Substitutions in a nanobody against a Mesorhizobium RovC-like protein

The target was the T6SS transcription factor RovC-like DNA binding domain-containing protein from Mesorhizobium.

Target sequence: MKYTDVEPGPQDEVPWSERLTAYDKEHFKTYLRFLDASAADASSEEMAQVILGIDPAEEPVRARKAARSHLDRANWMMMTGYSRK

Starting nanobody (VHH), numbered sequentially like the target: EVQLLESGGGEVQPGGSLRLSCAASGFTVSSYLMSWYRQAPGKQREWVSTILRNGFTGYAESVKGRFTISRDNAKNTLYLQMSSLRAEDTAVYYCAKEDYLGPSSREIIISWGQGTLVTVKP

Folding the sequences together gives this model.
């Protein structure tokens, strides 16, 4: 079962705020997948394909932008926003 | 061979507590993203909590503040401490090993345990 089969469809660009957003709460598992894949040295294109279902051969700019947006937000949540509990 | 065996489920009153365990074999739990999911009758399986390789933990909004994921690397075991249980927490709880198999695989594969039933009495 692919990861995308168990999550609601995410959008390309993550809403950004200094506080947790509704998107963050709804897609936190998506962010955790980005952190995991990044730790395993996945490229932006691979992360977009595996996590977001964006085909980098068909949509390379979209894939890179969406993956960067999600990974940047995921790192912020881990380092600042969420891990302070 | 990868095996995940959940235990610790049972019946509990609202407001009660349970600790679920997931004994893993065939791999090292600290080397993978590990998660708990749950499935109530007639519903889709839903994400509950995750612990990353580096120890960072995340929770679904519905359980945040009530559930705590942890692991004991010496026992190769994943835990879910549940407190302030509610009727809506009634479900079969599943331990999951989540594999990004490396750059060439282009897949994330989830391996599941058999599940343990948690029933919160009305």

All structures, and the effects of all substitutions on binding, were predicted by computation rather than measured.

1. For R106->P, predicted binding to the target held steady. This CDR3 arginine had only grazed target Q49 and V50, and proline still brushed V50, so there was apparently little to lose. The starting sequence remained the working design.

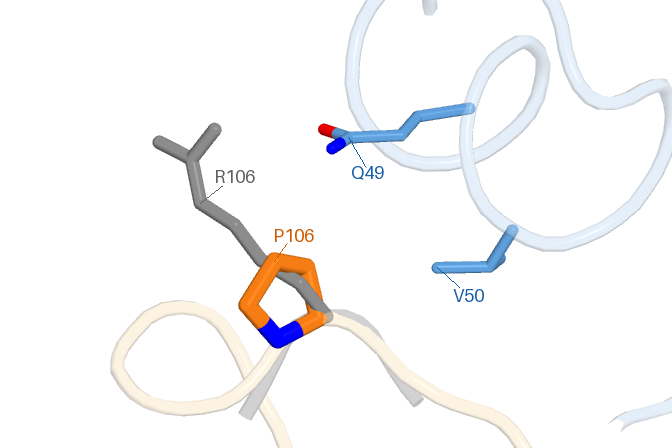
R106->P near target Q49 and V50, with the old side chain in gray, the new one in orange and target residues in blue. Each close-up shows one of several predicted models, with close polar atoms joined by dashes; the description keeps to bonds found in a majority of the models.

2. The binder was given R106->P + I108->P, and the predicted outcome was a decline in binding. In CDR3, I108 had rested against target R33 and V50, whereas proline kept only V50. Binder F56 and Y100 also came away from target F28 and A40, respectively. Since R106->P alone had been neutral, the proline at 108 was the likely cause, through shorter reach or a constrained backbone.

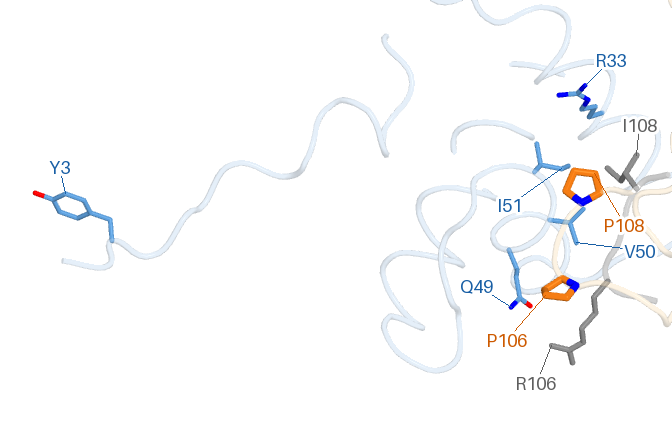
R106->P + I108->P, with target Y3, R33, Q49, V50 and I51.

3. Swapping in R53->M + P103->V left an equally good binder in the prediction. R53 in CDR2 had formed a salt bridge with target D36 and hydrogen-bonded to its backbone, while methionine hardly reached it. Position 103 in CDR3 skimmed target E46 either way. The salt bridge therefore looked dispensable, but the mutant was not kept.

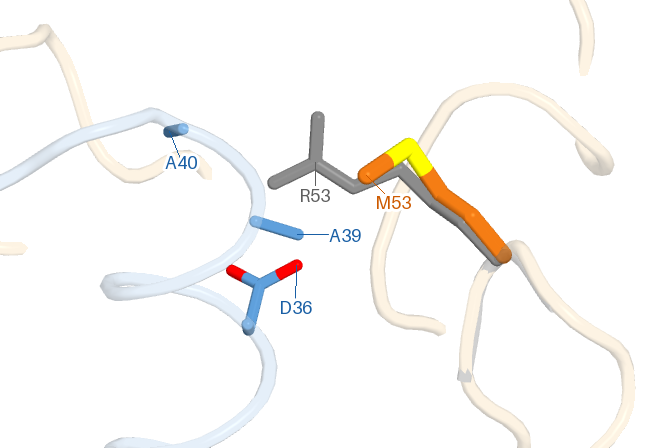
R53->M beside target D36, A39 and A40.

4. Within the binder, I109->L did not alter the computed affinity. This CDR3 isoleucine had made glancing contact with target M1, and leucine found no consistent partner. The hydrogen bond from binder R53 to the target D36 backbone went too, at no evident cost.

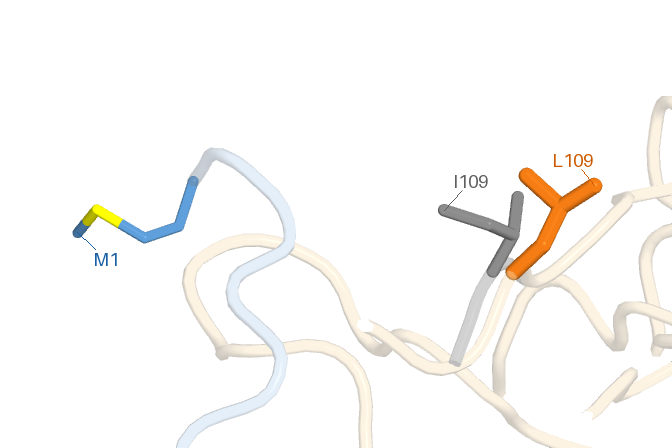
I109->L, shown with target M1.

5. The F56->N + D99->F mutant was predicted to bind on par with the working design. F56 in CDR2 had covered a hydrophobic patch of target F28, L32, M78 and Y82, of which asparagine only grazed M78. In CDR3, where D99 had lacked a stable partner, phenylalanine settled against target Y3, R33, V50 and I51. A gain in one loop may have offset a loss in the other, though neither substitution was tried alone.

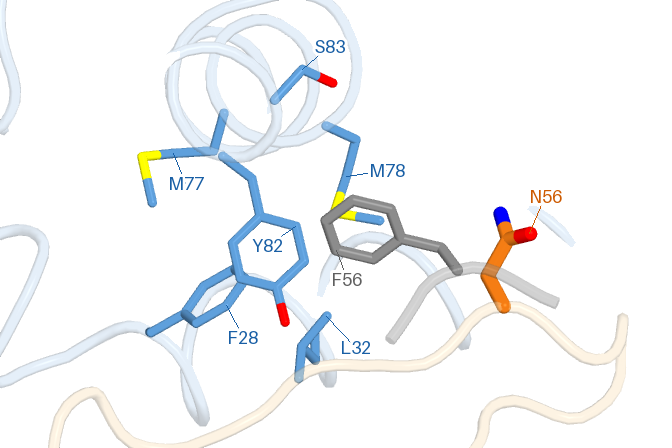
F56->N among target F28, L32, M77, M78, Y82 and S83.

6. Introducing L33->N gave much looser predicted binding. Binder L33, in CDR1, had lain against target D36. The mutant could not be placed reliably on the target, so its contacts were unknown. Asparagine is close to leucine in size but polar, which suggested that the site needed a nonpolar surface despite the neighbouring acid.

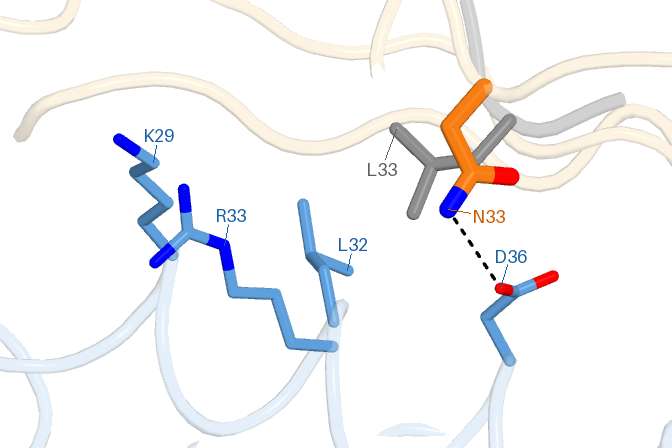
Binder L33->N, with target K29, L32, R33 and D36.

7. For P103->I + I108->Q, modelled binding was lower. Position 103 gave up its faint contact with target E46, and glutamine at 108 only brushed target R33 and V50, where isoleucine had packed. Binder Y100 also lost target A42. Poorer hydrophobic packing at 108 seemed the likelier explanation, although the substitutions were not separated.

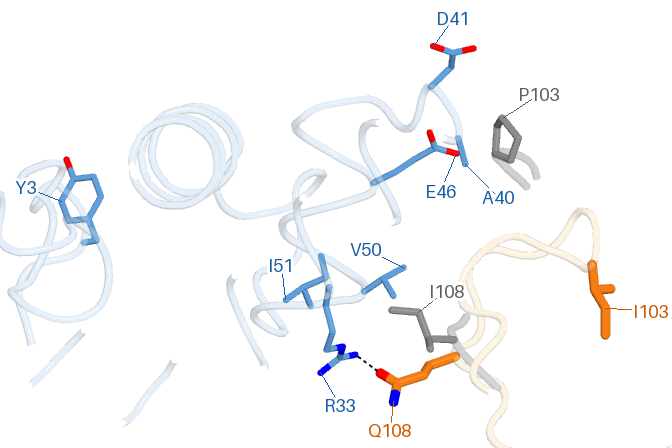
P103->I + I108->Q, with target residues including R33, E46 and V50.

8. The substitutions R53->Y + I108->D were made, and the result was a steep decline in predicted binding. No dependable complex emerged. Tyrosine removed the charge that had paired with target D36, while aspartate put a carboxylate where isoleucine had met target R33 and V50. Burying a charge against valine is costly, so I suspected 108, without being able to clear the tyrosine.

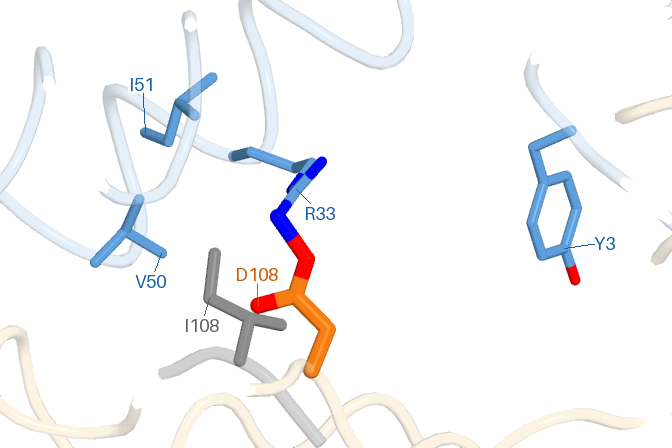
I108->D, with target Y3, R33, V50 and I51.

9. Swapping in N54->M left the nanobody about as good a predicted binder as before. In CDR2, methionine packed against target M78, which asparagine had scarcely reached, while binder R53 lost its hydrogen bond to the target D36 backbone. The added nonpolar contact brought no net benefit, and N54 stayed.

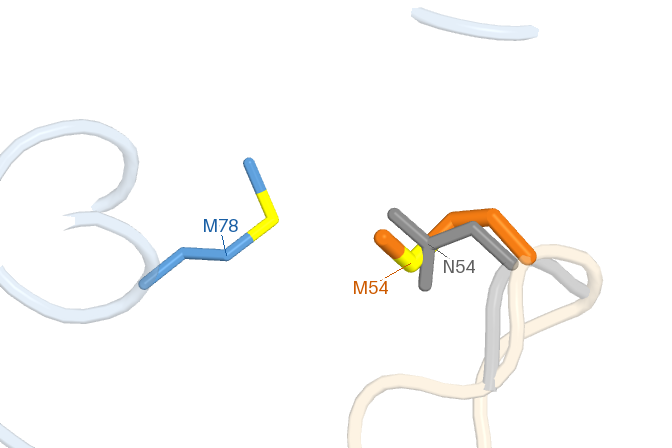
N54->M next to target M78.

10. The Y100->I substitution made no real difference to the expected affinity. The CDR3 tyrosine had lain across target A40, A42 and V50. The smaller, branched isoleucine instead met target R33, D36 and I51, and neighbouring binder L101 took over A42. This looked like an even exchange of packing surfaces, and it was not carried forward.

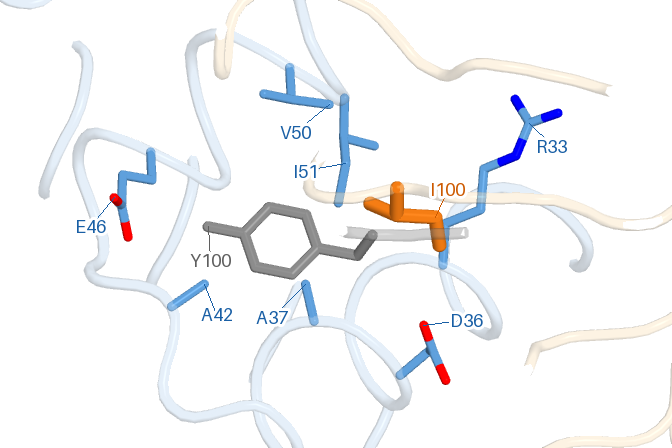
Y100->I amid target R33, D36, A37, A42, E46, V50 and I51.

11. The E98->R + D99->E mutant was predicted to bind far more weakly than the working design. E98 in CDR3 had formed salt bridges with target K29 and R33, whereas D99 had no settled contact. The mutant's placement was uncertain, but an arginine facing those basic side chains would plausibly turn attraction into repulsion. The conservative change at 99 was the lesser suspect.

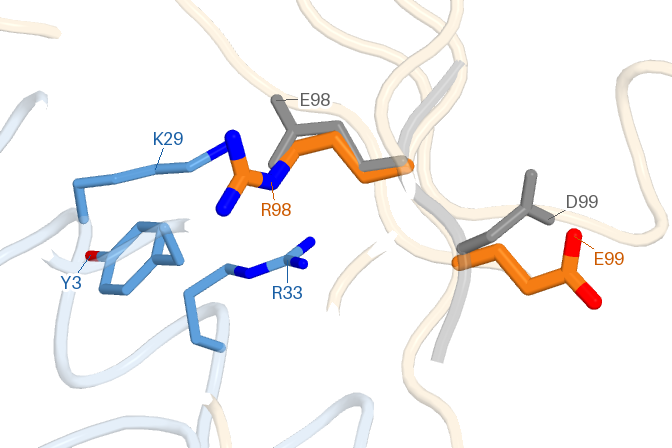
E98->R + D99->E laid onto the earlier design's pose, with target Y3, K29 and R33.

12. With E98->Y introduced, computed binding became much looser, and no convincing bound arrangement was found. This mutant isolated position 98. Tyrosine is neutral and could not replace the salt bridges to target K29 and R33, so losing the acid may have been enough, although the ring's bulk could also have contributed.

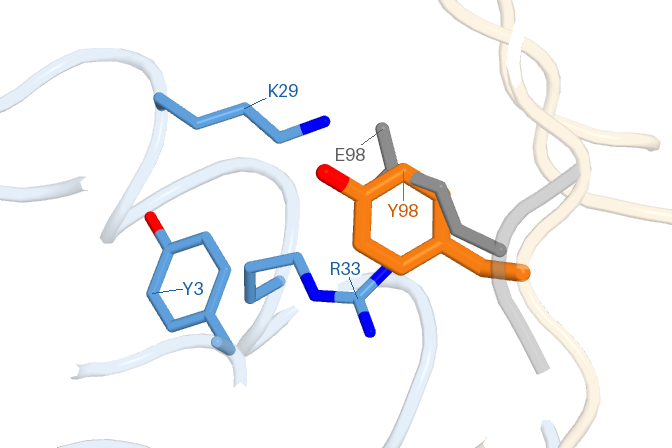
E98->Y superimposed on the earlier design's pose, with target Y3, K29 and R33.

13. For E98->K + R106->S, predicted binding was far lower, again without a trustworthy complex. R106 had been marginal to the interface and had tolerated proline. Lysine at 98, however, would face target K29 and R33 with a like charge, which fitted the view that this basic patch needed an acidic partner.

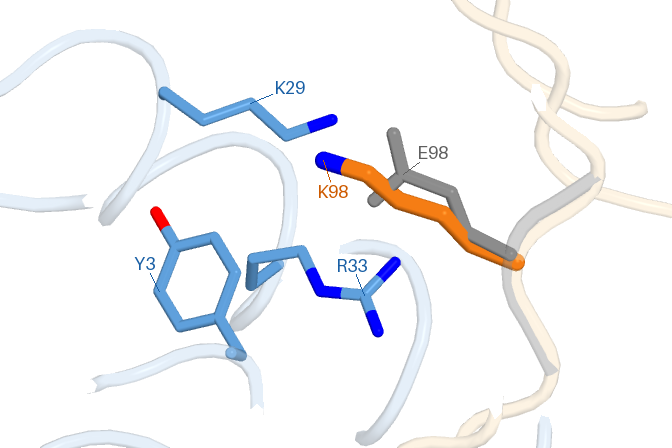
E98->K overlaid on the earlier design's pose, with target Y3, K29 and R33.

14. The binder received L33->P, and its modelled binding declined. Proline still lay against target D36, but binder E98 lost its salt bridge to target K29, and binder Y100 shifted from target A40 and A42 to R33 and D36. Being nonpolar, proline may have preserved the local contact better than asparagine while still disturbing the adjacent CDR3.

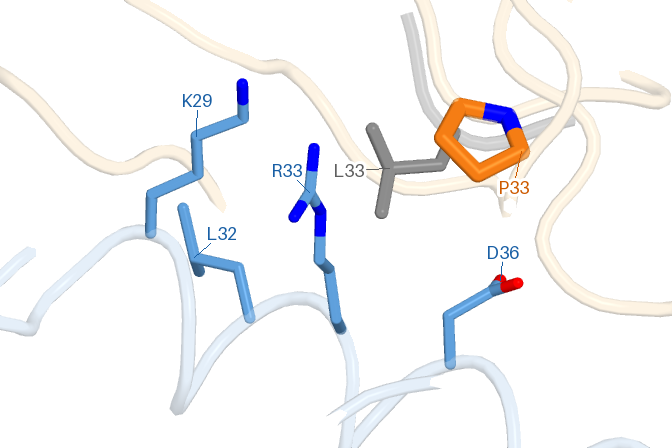
Binder L33->P near target K29, L32, R33 and D36.

15. Swapping in L33->R left a much weaker predicted binder. Arginine might have paired with target D36, but the mutant had no well-defined position on the target. Its length, and its charge near target K29 and R33, probably made it a poor replacement for a compact hydrophobic residue.

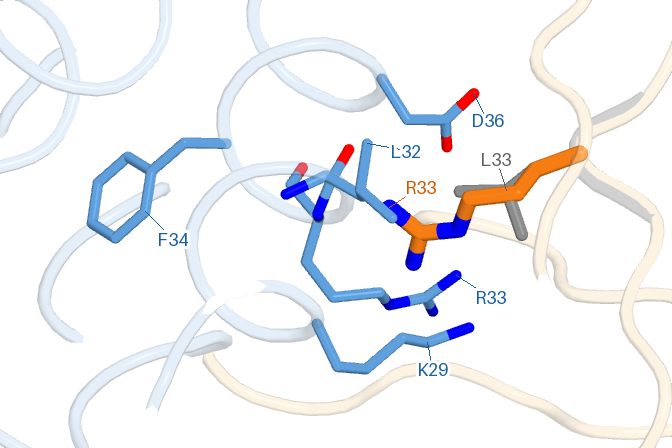
Binder L33->R laid onto the earlier design's pose, with target K29, L32, R33, F34 and D36.

16. Within the binder, R53->K + S104->R increased the predicted affinity. Lysine only grazed target D36, giving up arginine's salt bridge and hydrogen bond. In CDR3, S104 had skimmed target E46 and R104 found no lasting partner, though binder P103 now packed against E46. These contacts did not readily explain the gain, and neither substitution could be credited alone. The pair was carried forward in the new working design.

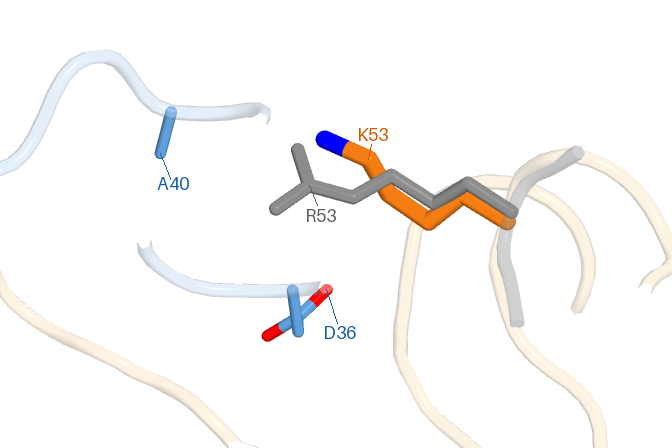
R53->K beside target D36 and A40.

17. The G58->W mutant was expected to bind far more weakly than this working design. The CDR2 glycine had sat lightly against target F28, L32 and Y82. Tryptophan reached target F28, Y31, L32, L35 and M77 and hydrogen-bonded to S83. However, binder S35 and Y37 lost their hydrogen bonds to target K29 and R33, respectively, and binder F56 left target F28. The large ring seemed to have won its contacts by displacing more useful ones.

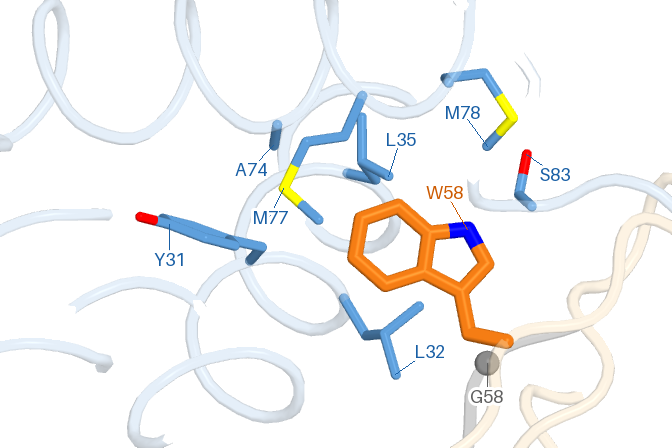
G58->W among target Y31, L32, L35, A74, M77, M78 and S83.

18. Introducing L52->Q loosened predicted binding greatly. L52 in CDR2 had nestled against L32 and L35 on a target helix, and the mutant could not be positioned with any certainty. A polar amide pressed against those leucines would shed water without gaining hydrogen bonds, a likely reason for the loss.

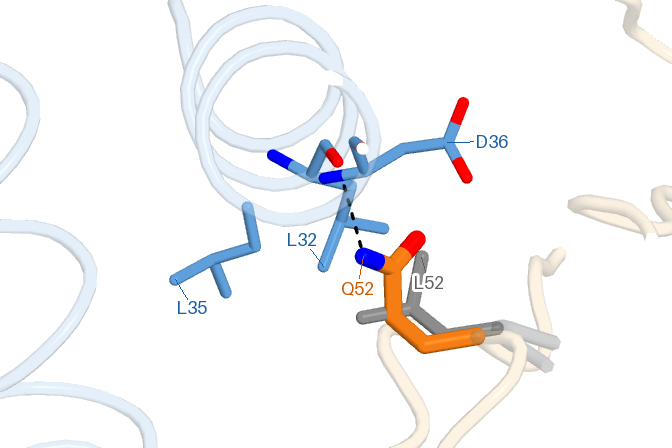
L52->Q, with target L32, L35 and D36.

19. For Y100->T, predicted binding was higher. Tyrosine had covered target A37, A40, A42 and V50. Threonine tucked against target R33, D36, A37 and I51, hydrogen-bonding to D36 through its backbone and its side chain. Binder L101 gained target A37 and A42, while binder P103 lost its packing against target E46. Isoleucine had made a similar shift without benefit, so the hydrogen bonds plausibly made the difference, although that comparison predated R53->K + S104->R. The threonine was kept.

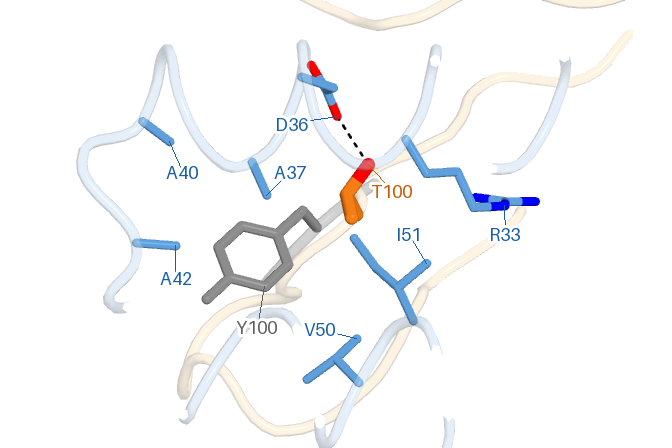
Y100->T amid target R33, D36, A37, A40, A42, V50 and I51.

The best design overall carried R53->K + Y100->T + S104->R. It was predicted to bind far better than the starting nanobody, with a confidently modelled interface.

Final sequence: EVQLLESGGGEVQPGGSLRLSCAASGFTVSSYLMSWYRQAPGKQREWVSTILKNGFTGYAESVKGRFTISRDNAKNTLYLQMSSLRAEDTAVYYCAKEDTLGPRSREIIISWGQGTLVTVKP

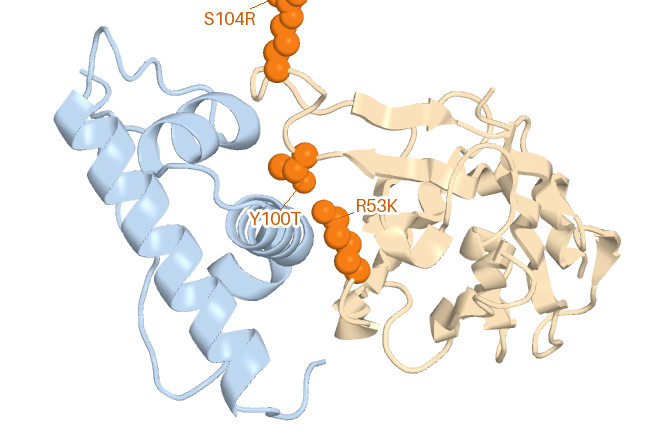
The whole final complex, with the target in pale blue, the binder in pale orange and the side chains from R53->K + Y100->T + S104->R as orange spheres.

Taken together, the predictions favored a binder that met the charged and nonpolar parts of the target's helical surface with matching chemistry. Target K29 and R33 called for an acid at binder position 98, supported by hydrogen bonds from binder S35 and Y37. Target F28, L32, L35 and M78 were covered by binder W47, T50, L52 and F56, with the clearest evidence for keeping leucine at 52. Leucine was also preferred at binder 33, and isoleucine appeared best at 108, against target R33 and V50. At 100, the favored residue was a small threonine able to hydrogen-bond to target D36, while K53 and R104 were favored as a pair for reasons that remained unclear.

The predictions argued against basic or aromatic residues at binder 98, polar residues at 33, 52 and probably 108, proline at 33 or 108, and a bulky ring in place of G58. Peripheral positions 54, 106 and 109 accepted single substitutions without benefit. Extra contact was not enough in itself, and was best sought where it left the pairing with target K29 and R33 and the neighbouring hydrophobic packing intact.